Mutating an antibody Fv against the Avd-like protein

A tryptophan on one helix of the Avd-like protein was the landmark of this site, with a tyrosine and several basic side chains nearby. Every structure here was computed, and changes in binding were judged by how a prediction model scored the interface, with nothing measured at the bench.

Target: MAATKLASKTRIYLDVKQMLDIIIGVVKNFPKSQRPIFGDRLCNMLIDSLNHIAKAYMLSDLNIRIEHLAQLQTNLEVISTLIDIAGEQRWIMGTNRLANLLRLREDVGKQCTAWKGSLLRAQATEMSSRQ

Starting Fv: VH: EVQLVESGGGLVQPGRSLRLSCTASGFTFSDYWMSWVRQAPGKGLEWVAEILNYYGTVHTEYAESVKGRFTISRDDSKSIVYLQMNSLRTEDTALYYCTRAIEPDPGGIPEAEHVMGVWGKGTTVTVSS VL: DIQMTQSPSSVSASVGDRVTITCRASQSIDRFLNWYQQKPGKAPKLLIYAANNLQSGVPSRFSGSGSGTDFTLTISSLQPEDFASYFCQQDVTDPLTFGGGTKVEME

Here is the predicted structure of the unmutated complex.
Amino acid sequence: MAATKLASKTRIYLDVKQMLDIIIGVVKNFPKSQRPIFGDRLCNMLIDSLNHIAKAYMLSDLNIRIEHLAQLQTNLEVISTLIDIAGEQRWIMGTNRLANLLRLREDVGKQCTAWKGSLLRAQATEMSSRQ
Amino acid sequence: EVQLVESGGGLVQPGRSLRLSCTASGFTFSDYWMSWVRQAPGKGLEWVAEILNYYGTVHTEYAESVKGRFTISRDDSKSIVYLQMNSLRTEDTALYYCTRAIEPDPGGIPEAEHVMGVWGKGTTVTVSS
Amino acid sequence: DIQMTQSPSSVSASVGDRVTITCRASQSIDRFLNWYQQKPGKAPKLLIYAANNLQSGVPSRFSGSGSGTDFTLTISSLQPEDFASYFCQQDVTDPLTFGGGTKVEME
């Protein structure tokens, strides 16, 4: 079977994967009592975000794709809050790790908004041409 | 204006090596997938390789016909893409184009990220005895 | 590998004609089909990406349609600068593959 150009080669997917890689590397520095609440939760939400990106890329139905991007936006809001709290508590150690996480979150947010916007415009065009 | 200028082509004997360079200008180089595509005389187009450096991770893909022989690399500080071509064969004879994707990250859409929107004029590689 | 079959291999047409070029993939490539124009001695120029998205700066007389395995490039009213070769290309599966081309020539 020939290799397929997958969602995992898209910029937004690679950005979220990089966030996950960073979080995996720092979770061991979270206090034990906070790992289930913040560490494991962050990892799981980032994995869920990868799934939303893959679905939005691989599926064809505009409504379903738009819904996955909306769920991604919701996940990013919570992920951002958890990263902010972990940063304020100084659980994210390393010279550039927190700065990189914040930049990645910003970039992923902009990409998600642009991508969802393009699908919403396509959806509007479909509705207009059916009249 | 966006420009891609290829260089390093020439006549070379089978089994030898050549390195192609593609100098980019007029855009933020680090944000784009870059690729090499070749066109043999009188033939169609054949994709060769692509590269992105992103947060210290190098993402590359190669056509099966060149895997193990060709290496794509880039120097983002100089805005240059390289194609190192080792163990050259006569079937590698072609005009080699450097290409850039049409959409930058962030703010682009994934469907456009690998689409080859900007092409150089190409550099000719002839592999002959 | 995904084989891309274009038809016709050439077409003779006059300015003002509607020209239709087809491209068939050997397996489904969903929406991941691009169209390029190439004039002799020049590099290819992107026209359409993801089946039906017109590249910036490309005239609106060009349009693309199709999904899955069957795709069409249409030039609604041929202009003198449109005499060229046209190639489809899939970018869903490595290796990325191109069609054999369609040459649009003056009648």
């Amino acid at each position: 079977m020939a290799a397929t150009k997958l969602a995992s080669k898209t910029r937004i997917y690679l950005d979220v994967k990089q966030m996950l890689d960073i979080i995996i590397g720092v979770v061991k520095n979270f206090p034990k009592s906070q790992r289930p609440i913040f560490g494991d939760r962050l990892c799981n939400m980032l994995i869920d975000s990868l799934n939303h990106i893959a679905k939005a890329y691989m599926l064809s139905d505009l409504n379903i794709r738009i819904e996955h991007l909306a769920q991604l936006q919701t996940n990013l809001e919570v992920i951002s809050t958890l990263i902010d709290i972990a940063g304020e508590q100084r659980w994210i150690m390393g010279t550039n790790r927190l700065a990189n996480l914040l930049r990645l979150r910003e970039d992923v947010g902009k990409q998600c908004t642009a991508w969802k916007g393009s699908l919403l415009r396509a959806q509007a065009t479909e509705m207009s041409s059916r009249q | 204006e966006v420009q891609l200028v290829e260089s390093g082509g020439g006549l070379v004997q089978p089994g030898r090596s050549l390195r192609l360079s593609c100098t980019a200008s007029g855009f933020t180089f680090s944000d784009y997938w870059m690729s090499w595509v070749r066109q043999a005389p009188g033939k169609g187009l054949e994709w060769v390789a692509e590269i992105l450096n992103y947060y210290g991770t190098v993402h590359t893909e190669y056509a099966e016909s060149v895997k193990g022989r060709f290496t794509i690399s880039r120097d983002d500080s100089k805005s240059i893409v390289y194609l190192q071509m080792n163990s050259l064969r006569t079937e590698d004879t072609a005009l080699y184009y450097c290409t850039r994707a049409i959409e930058p990250d962030p703010g682009g859409i994934p469907e456009a990220e690998h689409v080859m929107g900007v092409w150089g004029k190409g550099t000719t590689v002839t592999v002959s005895s | 590998d995904i084989q891309m079959t274009q038809s016709p291999s050439s077409v003779s047409a006059s300015v003002g004609d509607r020209v239709t070029i087809t491209c068939r993939a050997s397996q489904s490539i969903d929406r991941f089909l691009n169209w390029y124009q190439q004039k002799p001695g020049k590099a290819p120029k992107l026209l359409i990406y993801a089946a039906n998205n017109l590249q910036s700066g490309v005239p609106s007389r060009f349009s693309g349609s199709g999904s899955g395995t069957d795709f069409t490039l249409t030039i609604s009213s041929l202009q003198p600068e449109d005499f060229a070769s046209y190639f489809c290309q899939q970018d869903v599966t490595d290796p990325l593959t191109f069609g054999g081309g369609t040459k649009v020539e003056m009648e």

Numbering runs sequentially along each chain. Antibody residues are marked heavy or light, and all others belong to the target.

At the start, heavy CDR3 lay against that tryptophan, W115, and against Y57, T10 and R11. Heavy CDR2 covered L14 and Q18, light CDR1 met Y57 and S60, and light CDR3 paired with the backbone at A3 and K5. Each variant was built on the best design so far, the incumbent.

The first variant was light D91A, at a CDR3 aspartate that only grazed K5. It scored above the start and became the incumbent. The alanine merely brushed L6, but the pose shifted: heavy W33 settled against K9 and hydrogen-bonded to its backbone, while heavy E50 formed a salt bridge with the same lysine. The benefit probably came from this reseating.

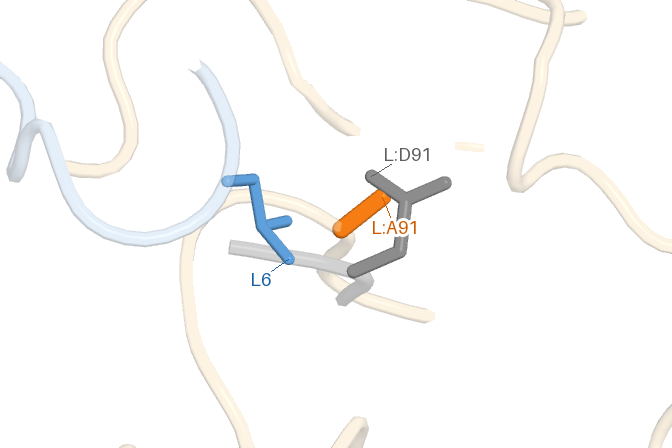
Light D91A beside target L6, with the old side chain gray, the new one orange and the target blue. In every panel, a dashed line is a polar contact in that particular model; the description keeps to bonds found in a majority of the models.

Heavy E111W replaced a CDR3 glutamate that had a salt bridge to R65 and a hydrogen bond to W115. The predicted loss was large. The model could not place the antibody reliably, plausibly because a bulky neutral ring could not supply the charge pairing with R65.

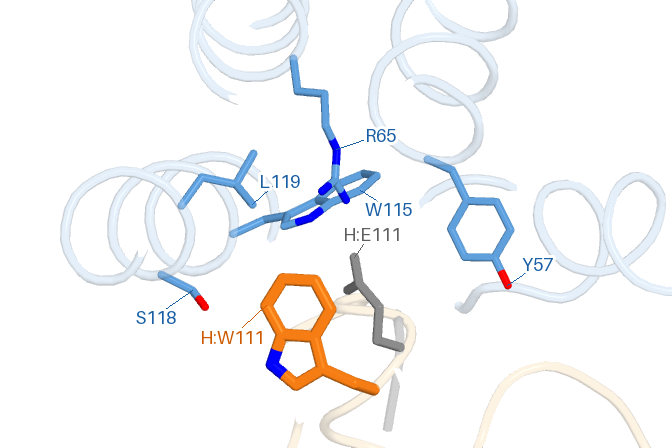
Heavy E111W with target Y57, R65, W115, S118 and L119.

Heavy Y54T + light R31Y altered both chains. Heavy Y54, in CDR2, lay across R11, L14 and Q18 and hydrogen-bonded to D15, while light R31, in CDR1, bonded to the backbone of Y57 and L59. This variant was far inferior by the score. The threonine kept a bond to D15 without the packing, the new tyrosine scarcely reached R65, and heavy E50 lost its bridge to K9. Either mutation could have been responsible.

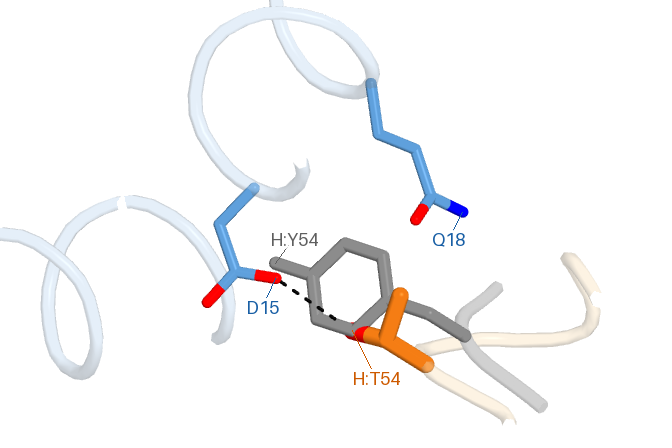
Heavy Y54T near target D15 and Q18, with the old binder laid onto the new pose.

Heavy E113H + light T93V changed both CDR3 loops. The glutamate rested on T10 and R11 and hydrogen-bonded to the R11 backbone, whereas the threonine only skimmed K5 and L6. The pair scored far below the incumbent, and no dependable pose emerged. Losing the glutamate's backbone bond seemed the likelier cause, though it was not tested alone.

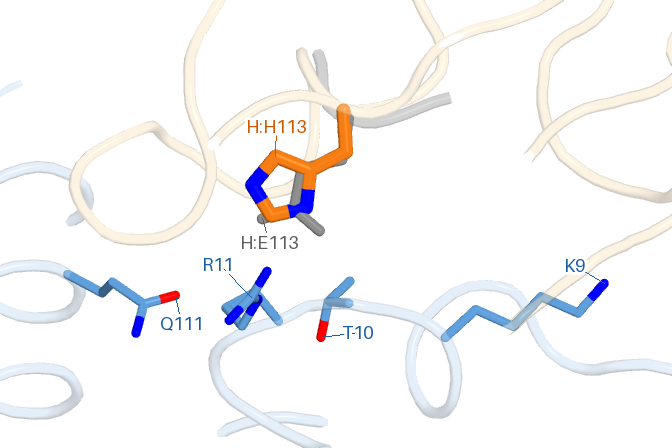
Heavy E113H with target K9, T10, R11 and Q111.

Heavy P110E replaced the CDR3 proline nestled among T10, Y57 and W115. The modelled interaction got much weaker, leaving no trustworthy placement. A charged side chain probably suited this aromatic niche poorly, and the loop may also have needed proline's rigidity.

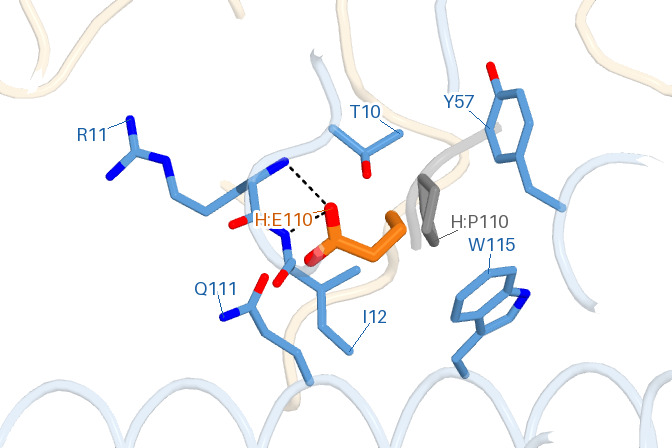
Heavy P110E among target T10, I12, Y57 and W115.

Heavy Y54L + heavy E111W + light S28V revisited the tyrosine bonded to D15 and the glutamate paired with R65, adding a CDR1 position with no stable contact. The result was a predicted loss. The leucine still lay on R11 and L14, and the tryptophan met W115, but the polar bonds of both old residues were gone. Tryptophan could thus be accommodated in this combination, although hydrophobic contact apparently did not replace those bonds.

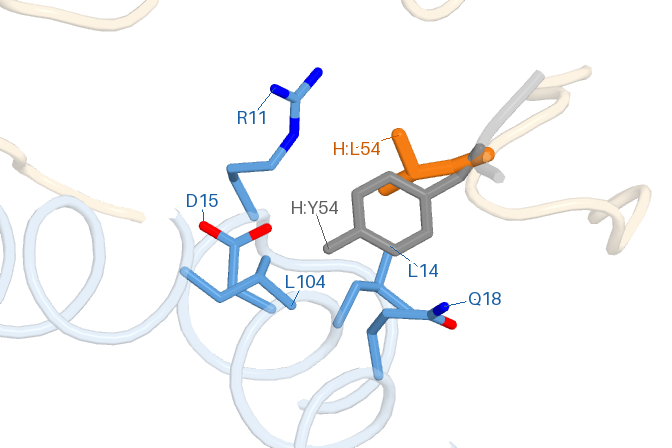
Heavy Y54L with target R11, L14, D15, Q18 and L104.

Heavy I109Y + heavy H114F exchanged CDR3 residues that leaned on W115 and K9, respectively. Superior by the score, this variant became the incumbent. The tyrosine lay against S118 and bonded to its backbone, and the phenylalanine spread over L6, K9 and T10. Broader aromatic packing may have outweighed the loss of heavy E111's bond to W115, but neither mutation was isolated.

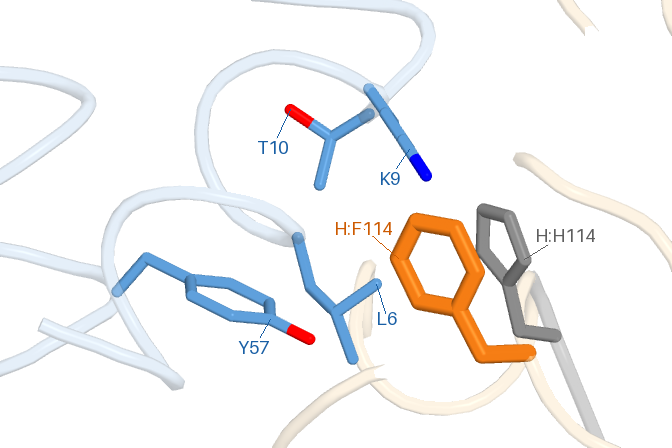
Heavy H114F with target L6, K9, T10 and Y57.

Heavy D105L + light V92N involved a CDR3 aspartate that by then had no lasting contact and a CDR3 valine that brushed A2, A3 and L6. It scored below the incumbent. The leucine found no partner, the asparagine only grazed K5 and L6, and heavy Y109 lost its bond to the S118 backbone. Contacts at the mutated positions explained little.

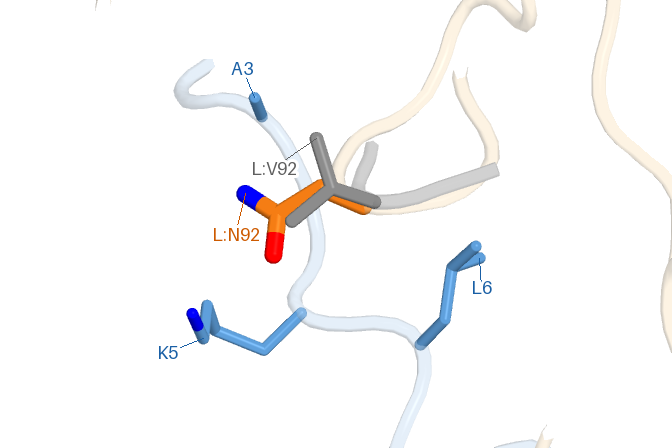
Light V92N beside target A3, K5 and L6.

Heavy D31N + heavy D105L + light N53I changed positions in heavy CDR1, heavy CDR3 and light CDR2, none then in steady contact with the target. The modelled interaction got stronger, and all three were carried forward. Heavy N31 bonded to R11 through its backbone, heavy L105 now rested on Q111, and heavy F114 reached Y57, while light I53 stayed clear. Since heavy D105L had also appeared in an inferior variant, its value may have depended on the accompanying mutations.

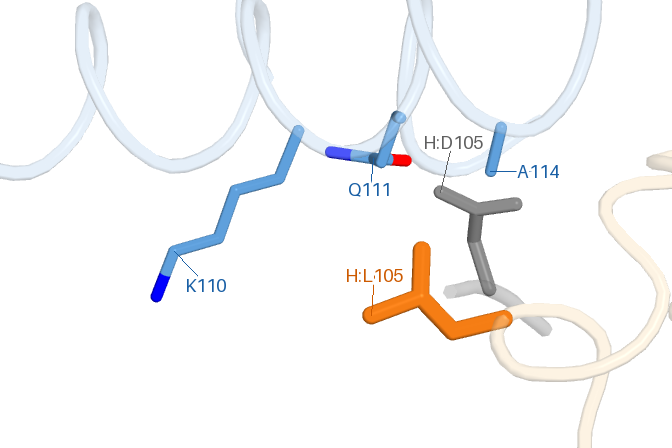
Heavy D105L near target K110, Q111 and A114.

Light D30Q lengthened and neutralized a CDR1 residue that touched and hydrogen-bonded to S60. The score hardly moved, so the incumbent stayed. The glutamine bonded to the M58 backbone instead, apparently an even trade.

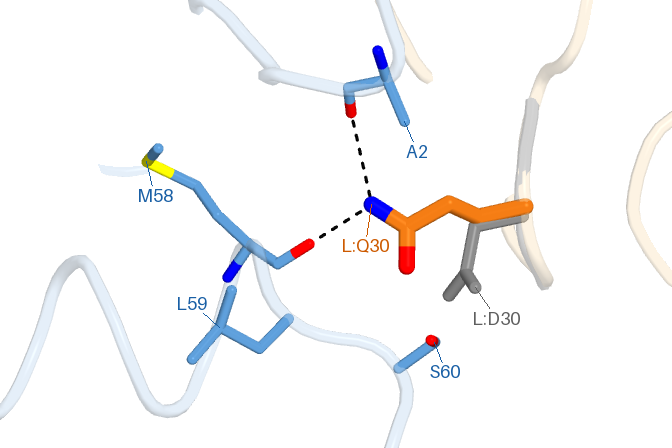
Light D30Q with target A2, M58, L59 and S60.

Light R31W removed the arginine that bonded to the backbone of Y57 and L59 while sitting near the like charge of R65. A large predicted loss followed, with no credible pose. As with tyrosine here earlier, an aromatic ring probably could not reproduce the backbone bonds, which seemed to matter more than any repulsion.

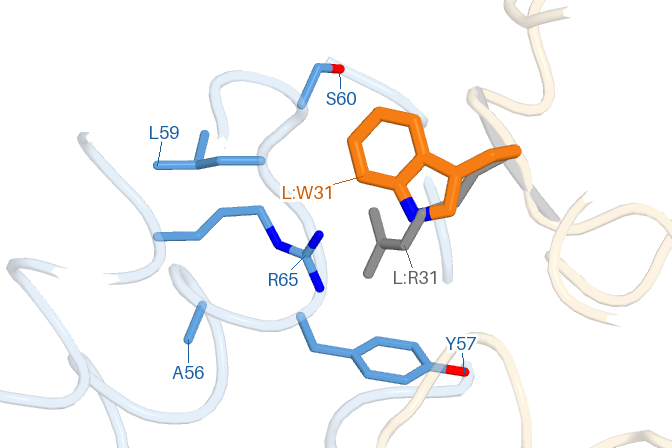
Light R31W laid onto the earlier design's pose, with target Y57, L59, S60 and R65.

Heavy Y55R + heavy G107P replaced a CDR2 tyrosine bonded to R103 and a CDR3 glycine whose backbone bonded to S118. The variant was inferior by the score. The arginine formed salt bridges with target D15 and D107 but sat near R103, and the proline only brushed A114. Heavy W33 and heavy Y54 lost their bonds to the target backbone, suggesting that the new bridges did not offset the disturbance.

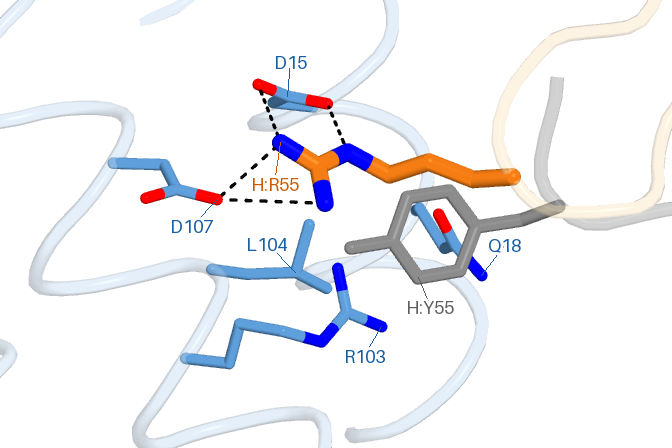
Heavy Y55R with target D15, Q18, R103 and D107, the old binder laid onto the new pose.

Heavy G107I + heavy G108D put side chains on that same glycine and on its neighbor, which lightly touched A114, W115 and S118. This scored far below the incumbent. The aspartate's backbone took over the bond to S118, the isoleucine made only glancing contact, and heavy F114 left Y57. These modest changes hardly explained the drop; the loop may have relied on glycine's conformational freedom.

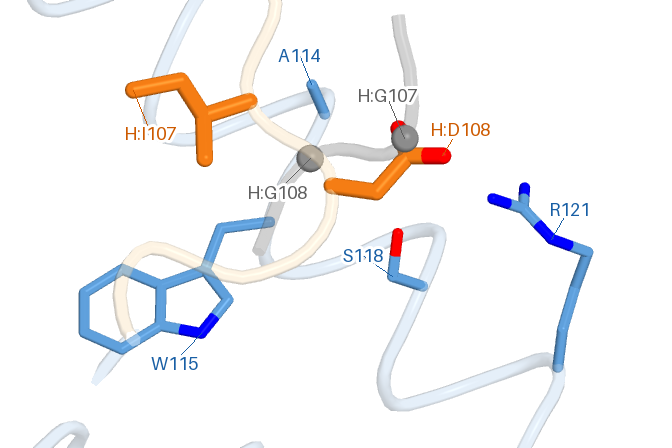
Heavy G107I + heavy G108D with target A114, W115, S118 and R121.

Light I29T altered a CDR1 residue just within reach of A2. It was about level by the score and was not kept. The threonine touched A2 just as faintly, so little seemed to depend on the swap.

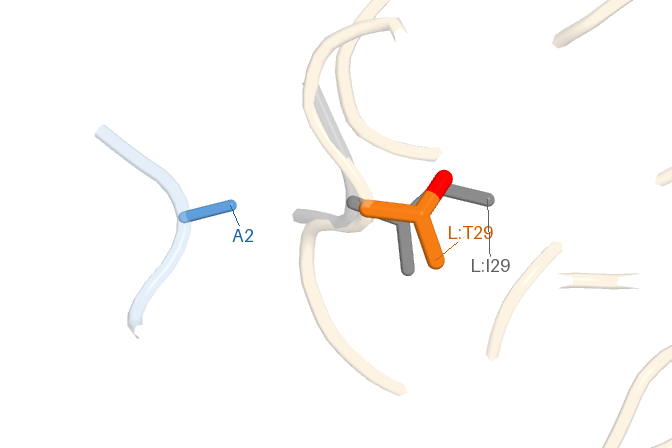
Light I29T beside target A2.

Heavy W33E + heavy E113R replaced the CDR1 tryptophan holding K9 and the CDR3 glutamate bonded to the R11 backbone. The modelled interaction became far weaker, and the pose was uncertain. Both variants that replaced heavy E113 fared this way, consistent with a need for its carboxylate, although losing the tryptophan could also have contributed.

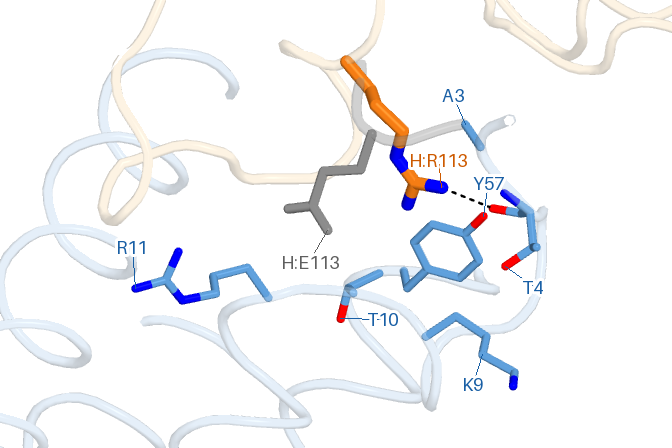
Heavy E113R with target K9, T10, R11 and Y57.

The best design carried heavy D31N + heavy D105L + heavy I109Y + heavy H114F + light N53I + light D91A. It scored far above the start, with a confidently predicted interface.

Final Fv: VH: EVQLVESGGGLVQPGRSLRLSCTASGFTFSNYWMSWVRQAPGKGLEWVAEILNYYGTVHTEYAESVKGRFTISRDDSKSIVYLQMNSLRTEDTALYYCTRAIEPLPGGYPEAEFVMGVWGKGTTVTVSS VL: DIQMTQSPSSVSASVGDRVTITCRASQSIDRFLNWYQQKPGKAPKLLIYAANILQSGVPSRFSGSGSGTDFTLTISSLQPEDFASYFCQQAVTDPLTFGGGTKVEME

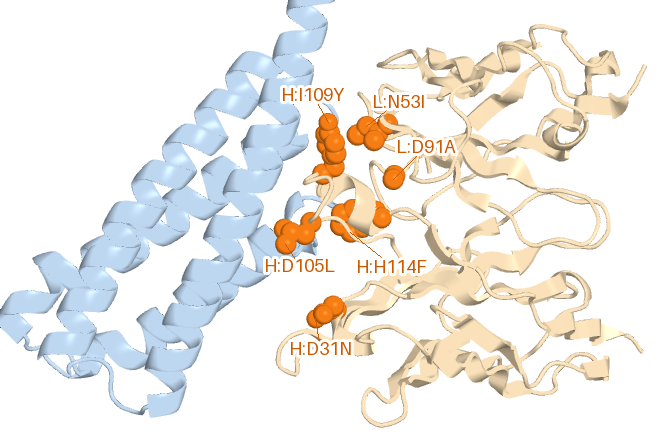
The whole final complex, with the target pale blue, the binder pale orange and side chains that differ from the start as orange spheres.

The predictions favored a heavy CDR3 with proline at heavy 110 against T10, Y57 and W115, and glutamates at heavy 111 and 113 facing R65 and the R11 backbone. Aromatics at heavy 109 and 114 were favored as a pair, as were glycines at heavy 107 and 108. Around that loop, the preferred model enclosed K9 with heavy W33 and the acids heavy E50, heavy E61 and light D94, with a small alanine at light 91. It also kept heavy Y54 across R11, L14, D15 and Q18, and light R31 on the backbone of Y57 and L59.

Light 29 and 30 tolerated the polar replacements tried. The predictions argued against putting charge into the proline's aromatic niche, crowding the glycines, or trading well-placed hydrogen bonds and salt bridges for hydrophobic bulk.